The target was a MIP18 family-like domain-containing protein from Actinomycetota: MTDANVTIPPLDDVEEAMRDVVDPELGINVVDLGLVYGIEIDDEAVATVNMTLTSAACPLTDVIEEQTRSALVRSGLCSDLKINWVWMPPWGPEKITDDGREQLRALGFTV

The starting design was an 89-residue minibinder: GAYEEAEALLEEYAERFVDIIGEEDESEVEREALELIRENGDIFMKAHYRKNGFSKEEVREIMEEYGETFIDSMIFDFEILIRRLRRAR

Folding the sequences together gives this model.
Amino acid sequence: MTDANVTIPPLDDVEEAMRDVVDPELGINVVDLGLVYGIEIDDEAVATVNMTLTSAACPLTDVIEEQTRSALVRSGLCSDLKINWVWMPPWGPEKITDDGREQLRALGFTV
Amino acid sequence: GAYEEAEALLEEYAERFVDIIGEEDESEVEREALELIRENGDIFMKAHYRKNGFSKEEVREIMEEYGETFIDSMIFDFEILIRRLRRAR
């Protein structure tokens, strides 16, 4: 039975909180890199984040999970976190946002 | 397996590039590395998806629809790797 006192955060607030989660190599948030494929929040305020990585299976999953838990759970926004790592569709540079491209250009990338 | 082989090839080319950064022929090594990625994209893609539980038939379908996207992603990863190696000097 679901606890009737659970406060469900707005999806927009959770998506904004994900901008605190950064790729440690680039210092650019995962939303602007296009790595977040979706966010779902259930009746118990548990967030499921569908995320991907670049083609070369990054060994950063533990770092990203810890940052995400800090941003969504320790912040008090969500009650718990599940990260669902997805490999389809494959990530490509076309998923990078305009803000992400601007930051990458400042670092010297051609995007 | 094929996954480890593909990663080793990419890393070898990135290290060769870093070894000659600032020399007259660094653009040639970069061109060779990018050509390696484009020529072996199918090998890298097969290794990646087979490791993640996709069947051979599934991988073939993914390659047909997303082959260009996957290669672009690898080129992006190569640029990240080069930046990391340059910081090590």

The binder's second and third helices lay across the target's Thr54 to Ala56, its loop from Trp87 to Trp91, and a hydrophobic patch including Leu26, Ile96, Leu104 and Phe109. All structures and changes in binding came from computation, not experiment.

The first variant was p.Tyr49Val/p.Glu79Gln. Tyr49, in the binder's second helix, lay against target Trp87 and Met88 and hydrogen-bonded to the Trp87 backbone; Glu79, in the third, touched target Phe109. Predicted affinity was lower. Gln79 added a hydrogen bond to the target's Thr110 backbone, but Val49 made no lasting contact, probably the greater change.

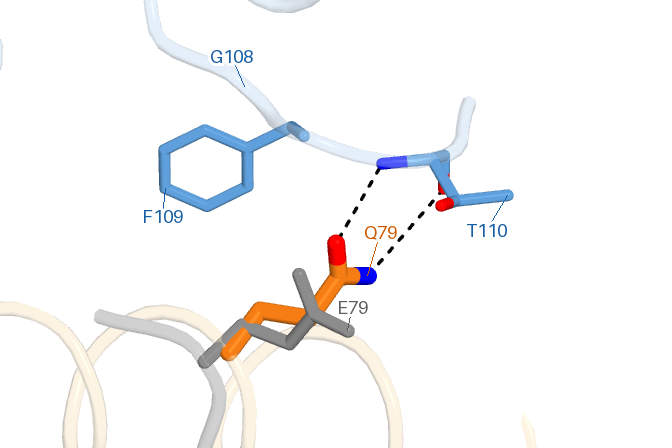
The p.Glu79Gln mutation near target Phe109 and Thr110, with the old side chain gray, the new one orange and target residues blue. Throughout, dashed lines are the polar contacts of just the one model drawn; the text goes by what most predictions agree on, which may be fewer bonds.

In p.Tyr49Val/p.Ile80Leu, the same tyrosine was replaced along with third-helix Ile80, which touched target Glu25, Leu26 and Phe109. This scored below the starting design. Val49 again fell short of the target, while Leu80 kept Leu26 and Phe109 but lost Glu25. The shared valine was the likelier cause.

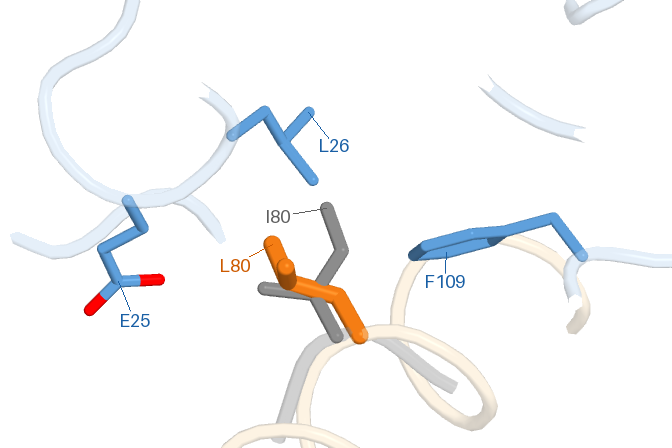
The p.Ile80Leu mutation beside target Glu25, Leu26 and Phe109.

Asn52, in the binder's second helix, rested on target Trp87 and hydrogen-bonded to it. The mutation p.Asn52Lys was predicted to stabilize the complex, and this design became the incumbent. Lys52 kept the packing without the bond. A long, positively charged side chain can sit favorably against an indole ring, which may explain the gain.

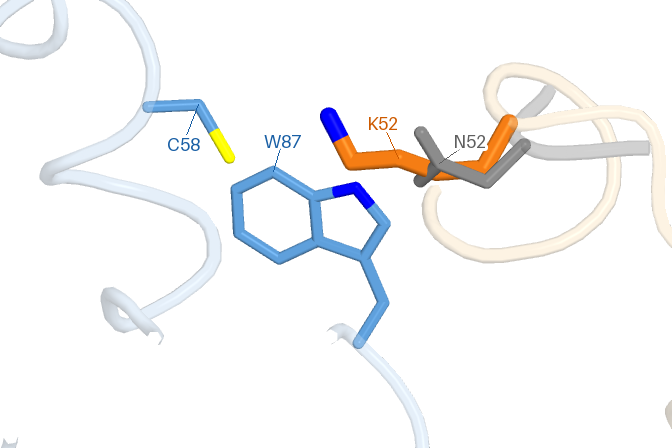
The p.Asn52Lys mutation with target Cys58 and Trp87.

Next, p.Lys52Gln/p.Ile80Leu altered that lysine on target Trp87 and the isoleucine beside target Glu25, Leu26 and Phe109. Predicted affinity fell. Gln52 still touched Trp87 but lacked the charge, and Leu80 again lost Glu25; either could have mattered.

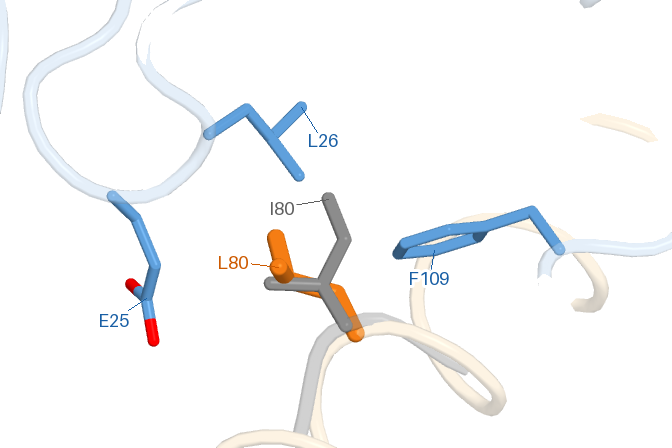
The p.Ile80Leu mutation with target Glu25, Leu26 and Phe109.

The single mutation p.Tyr49Leu replaced the ring that lay against target Trp87 and bonded to its backbone. It scored below the incumbent. Leu49 had no persistent partner, and the binder's Lys52 also lost Trp87, suggesting that hydrophobicity could not replace tyrosine's reach and hydroxyl.

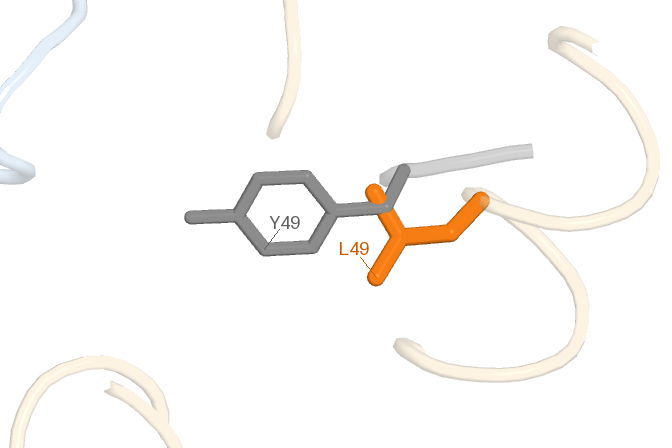
The p.Tyr49Leu mutation, with the old binder laid onto the new pose and no target residue near enough to draw.

Then p.Tyr49Val was tried alone, at the same contact with target Trp87. Predicted affinity was far lower. Val49 only grazed target Met88. Valine is shorter still, cannot make the side-chain hydrogen bond and favors helices less than leucine, all plausible contributions.

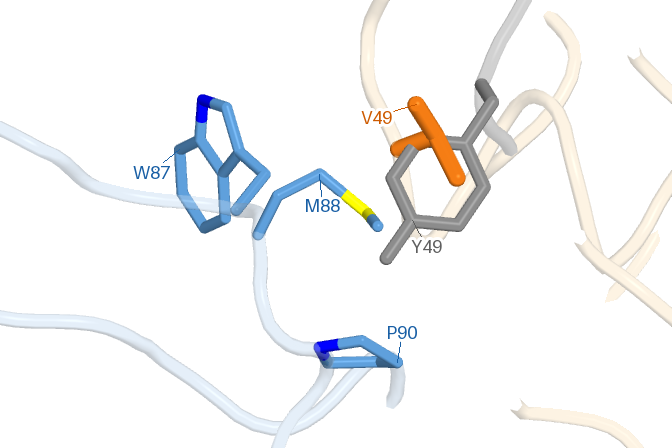
The p.Tyr49Val mutation near target Trp87, Met88 and Pro90.

In the binder's third helix, Asp77 touched target Thr54 and Ala56, hydrogen-bonding to the Thr54 side chain and Ala56 backbone. Changing it with p.Asp77Asn was predicted to destabilize the complex. Asn77 bonded to Thr54 and touched Ser55 but lost Ala56. A carboxylate, with both oxygens able to accept hydrogen bonds, apparently suited this spot better than an amide.

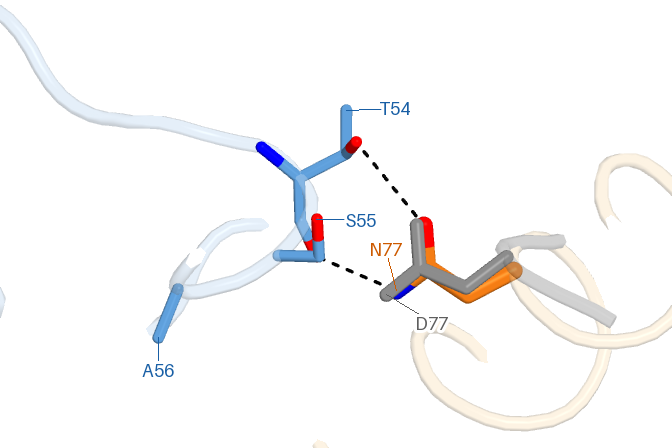
The p.Asp77Asn mutation beside target Thr54, Ser55 and Ala56.

The variant p.Asp77Ser/p.Arg83Lys changed that aspartate together with Arg83, which lay farther along the helix against target Phe109. It scored below the incumbent. Lys83 kept Phe109 and bonded to the target's Gly108 backbone, but Ser77 merely brushed Thr54 to Ala56. Losing the aspartate's bonds was the likelier cost.

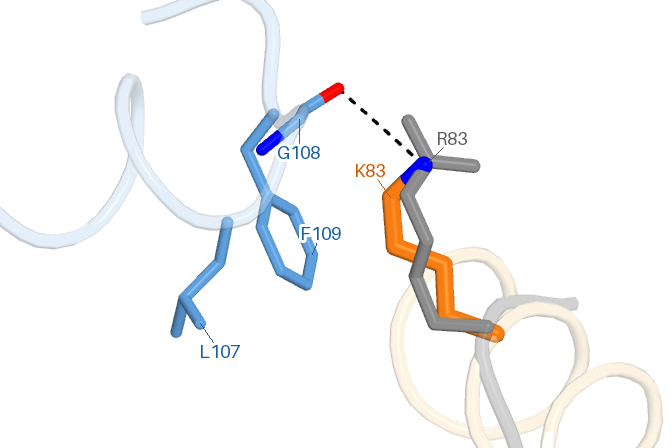
The p.Arg83Lys mutation with target Leu107, Gly108 and Phe109.

With p.Lys52Asn/p.Thr69Ser, the residue on target Trp87 reverted, and third-helix Thr69, which touched target Pro90, lost its methyl group. Predicted affinity dropped steeply. Asn52 still touched Trp87, whereas Ser69 left Pro90 and scarcely reached target Trp91. Undoing the lysine probably explained part of the drop, and the lost packing may have added to it.

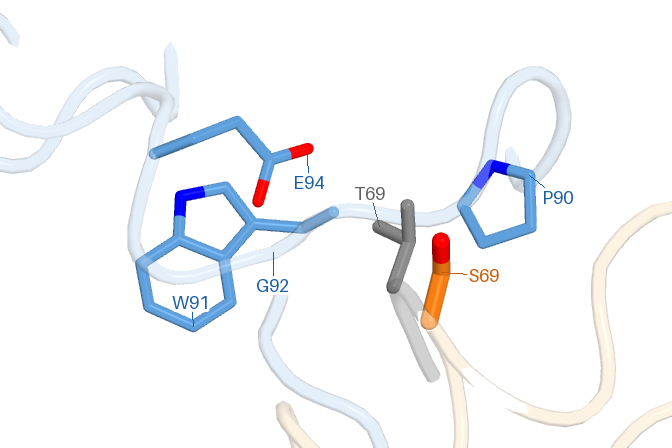
The p.Thr69Ser mutation near target Pro90, Trp91 and Glu94.

The pair p.His48Phe/p.Ile80Val changed a second-helix histidine touching target Ser55 and the isoleucine beside target Glu25, Leu26 and Phe109. Predicted affinity was higher, and both mutations entered the incumbent. Phe48 spanned target Ser55, Cys58 and Trp87, while Val80 kept Leu26 and Phe109. The broader nonpolar contact at 48 was an appealing explanation, though neither mutation was tested alone.

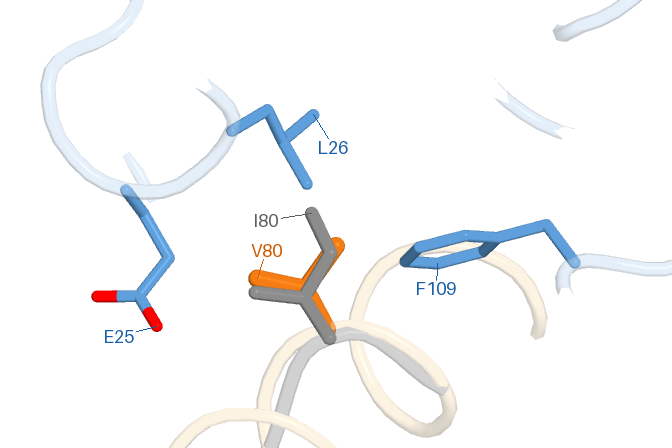
The p.Ile80Val mutation beside target Glu25, Leu26 and Phe109.

In p.Phe48Ile/p.Glu79Tyr, that new ring was exchanged, as was the glutamate on target Phe109. The variant scored about level with the incumbent and was not kept. Ile48 retained only Ser55, and Tyr79 still touched Phe109. Either the ring's extra contacts mattered little, or the tyrosine made up for them.

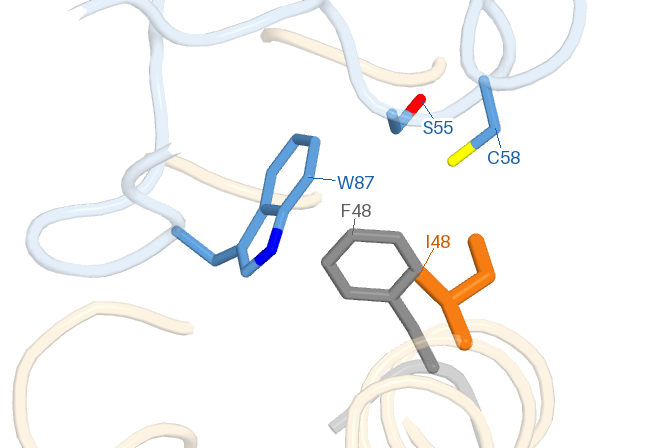
The p.Phe48Ile mutation with target Ser55, Cys58 and Trp87.

Both sites in p.Tyr66Trp/p.Arg84Ile lay in the binder's third helix: Tyr66 covered target Met88, Pro89 and Pro90, and Arg84 skimmed target Glu25. Predicted affinity was essentially unchanged, so the incumbent stayed. Trp66 covered the same residues and Ile84 settled against Glu25. The proline-rich loop seemed to accept either aromatic ring.

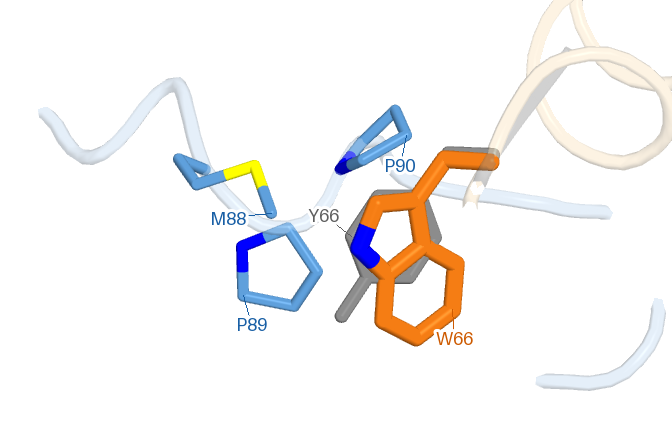
The p.Tyr66Trp mutation against target Met88, Pro89 and Pro90.

The variant p.Phe44His/p.Glu79Gln combined a second-helix position lacking any lasting target contact with the glutamate on target Phe109. It was predicted to stabilize the complex and became the incumbent. His44 stayed clear of the target, Gln79 again bonded to the Thr110 backbone, and the binder's Phe76 gained target Ile96 and Val111. Glutamine can donate a hydrogen bond where glutamate cannot, which may have helped, but its effect was not isolated.

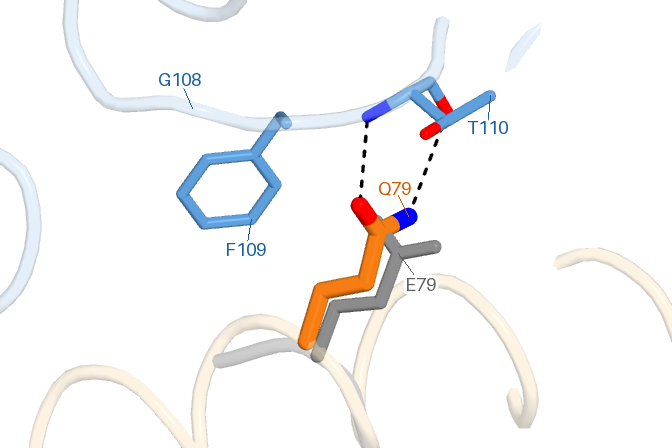
The p.Glu79Gln mutation beside target Gly108, Phe109 and Thr110.

Next came p.Phe54His/p.Phe76Leu. The binder's Phe54, in a loop, touched target Met88; Phe76, in the third helix, sat among target Leu26, Trp91, Ile96, Leu104, Phe109 and Val111. This scored below the incumbent. His54 hardly reached Met88, and Leu76 kept only Trp91 and Phe109. Leucine probably underfilled the pocket, although both sites lost packing.

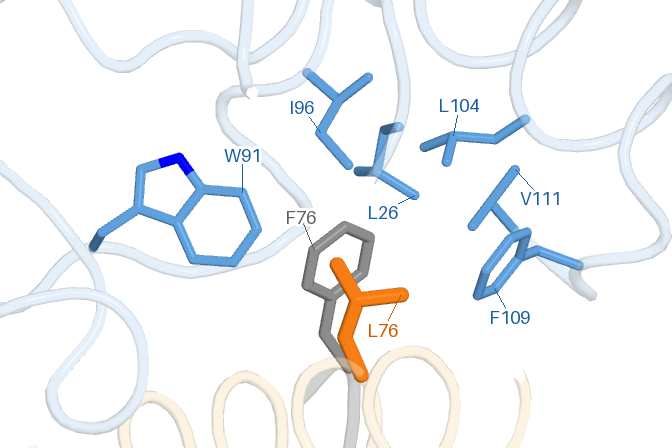
The p.Phe76Leu mutation among target Leu26, Trp91, Ile96, Leu104, Phe109 and Val111.

Amides replaced charges in p.Lys52Gln/p.Asp77Asn, at the contacts with target Trp87 and with target Thr54 and Ala56. Predicted affinity was lower. Gln52 hydrogen-bonded to Trp87, while Asn77 held Thr54 but again lost Ala56. That loss echoed the asparagine's result alone, and the new bond at 52 apparently did not compensate.

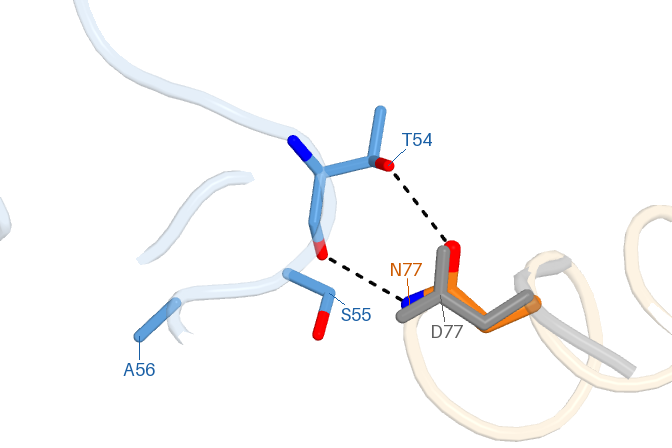
The p.Asp77Asn mutation with target Thr54, Ser55 and Ala56.

The mutation p.Phe76Lys replaced the ring in the pocket lined by target Trp91, Ile96, Leu104 and Phe109. It scored far below the incumbent. The complex could not be modelled reliably, so no new contacts could be assigned, but burying a charge among nonpolar residues would be expected to cost heavily.

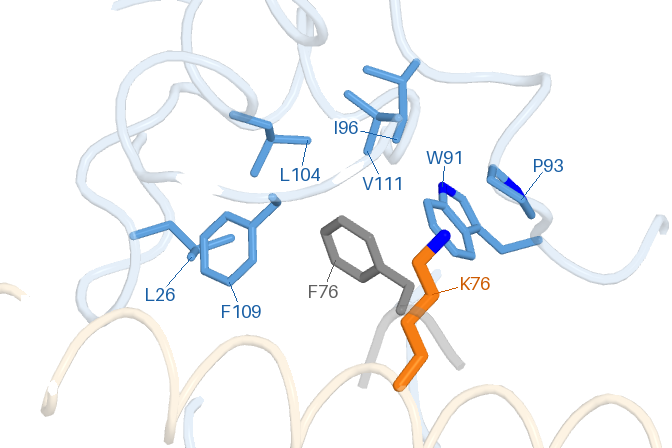
The p.Phe76Lys mutation with target residues including Trp91, Ile96, Leu104 and Phe109.

In p.Lys52Pro, the second-helix residue resting on target Trp87 was changed again. This was predicted to destabilize the complex severely. Pro52 made no sustained contact, the binder's Tyr49 lost its bond to Trp87, and its Phe48 left target Ser55 and Cys58. Proline lacks a backbone amide hydrogen and probably distorted the helix, displacing its neighbors.

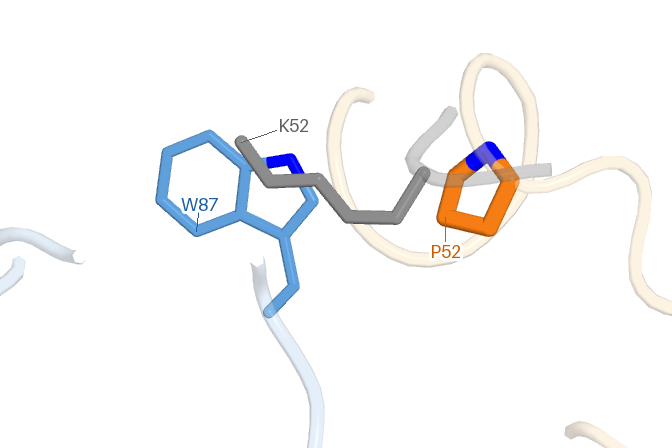
The p.Lys52Pro mutation near target Trp87, with the old binder laid onto the new pose.

The best design overall carried p.Phe44His/p.His48Phe/p.Asn52Lys/p.Glu79Gln/p.Ile80Val, with a confidently modelled interface and a predicted affinity far higher than the start's: GAYEEAEALLEEYAERFVDIIGEEDESEVEREALELIRENGDIHMKAFYRKKGFSKEEVREIMEEYGETFIDSMIFDFQVLIRRLRRAR

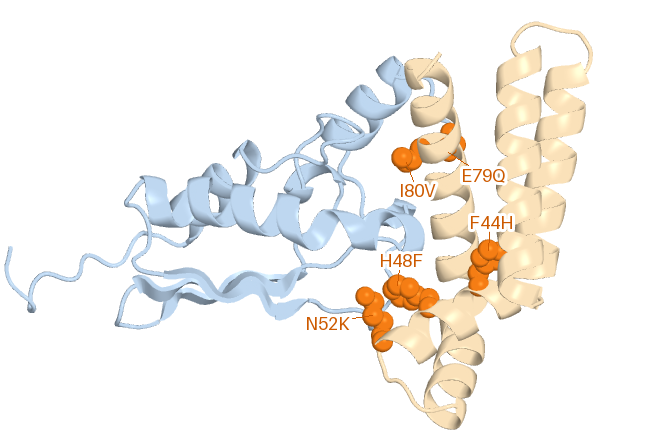
The final complex, with the target pale blue, the binder pale orange and side chains differing from the start as orange spheres.

Overall, the predictions favored a large nonpolar ring at binder position 76 for the target's hydrophobic pocket, tyrosine at 49 to reach the Trp87 backbone, lysine at 52 against that tryptophan, and aspartate at 77 for Thr54 and Ala56. Evidence from paired mutations was weaker, but supported a hydrophobic residue at binder position 48, glutamine at 79 for the target's Thr110 backbone, and valine at 80 beside its Leu26 and Phe109. It was also consistent with keeping the binder's Phe54, Thr69 and an aromatic residue at 66 along the target's Met88 to Pro90. The changes to avoid, by these predictions, were lysine in the pocket at 76, proline at 52, aliphatic side chains at 49, and loss of the carboxylate at 77.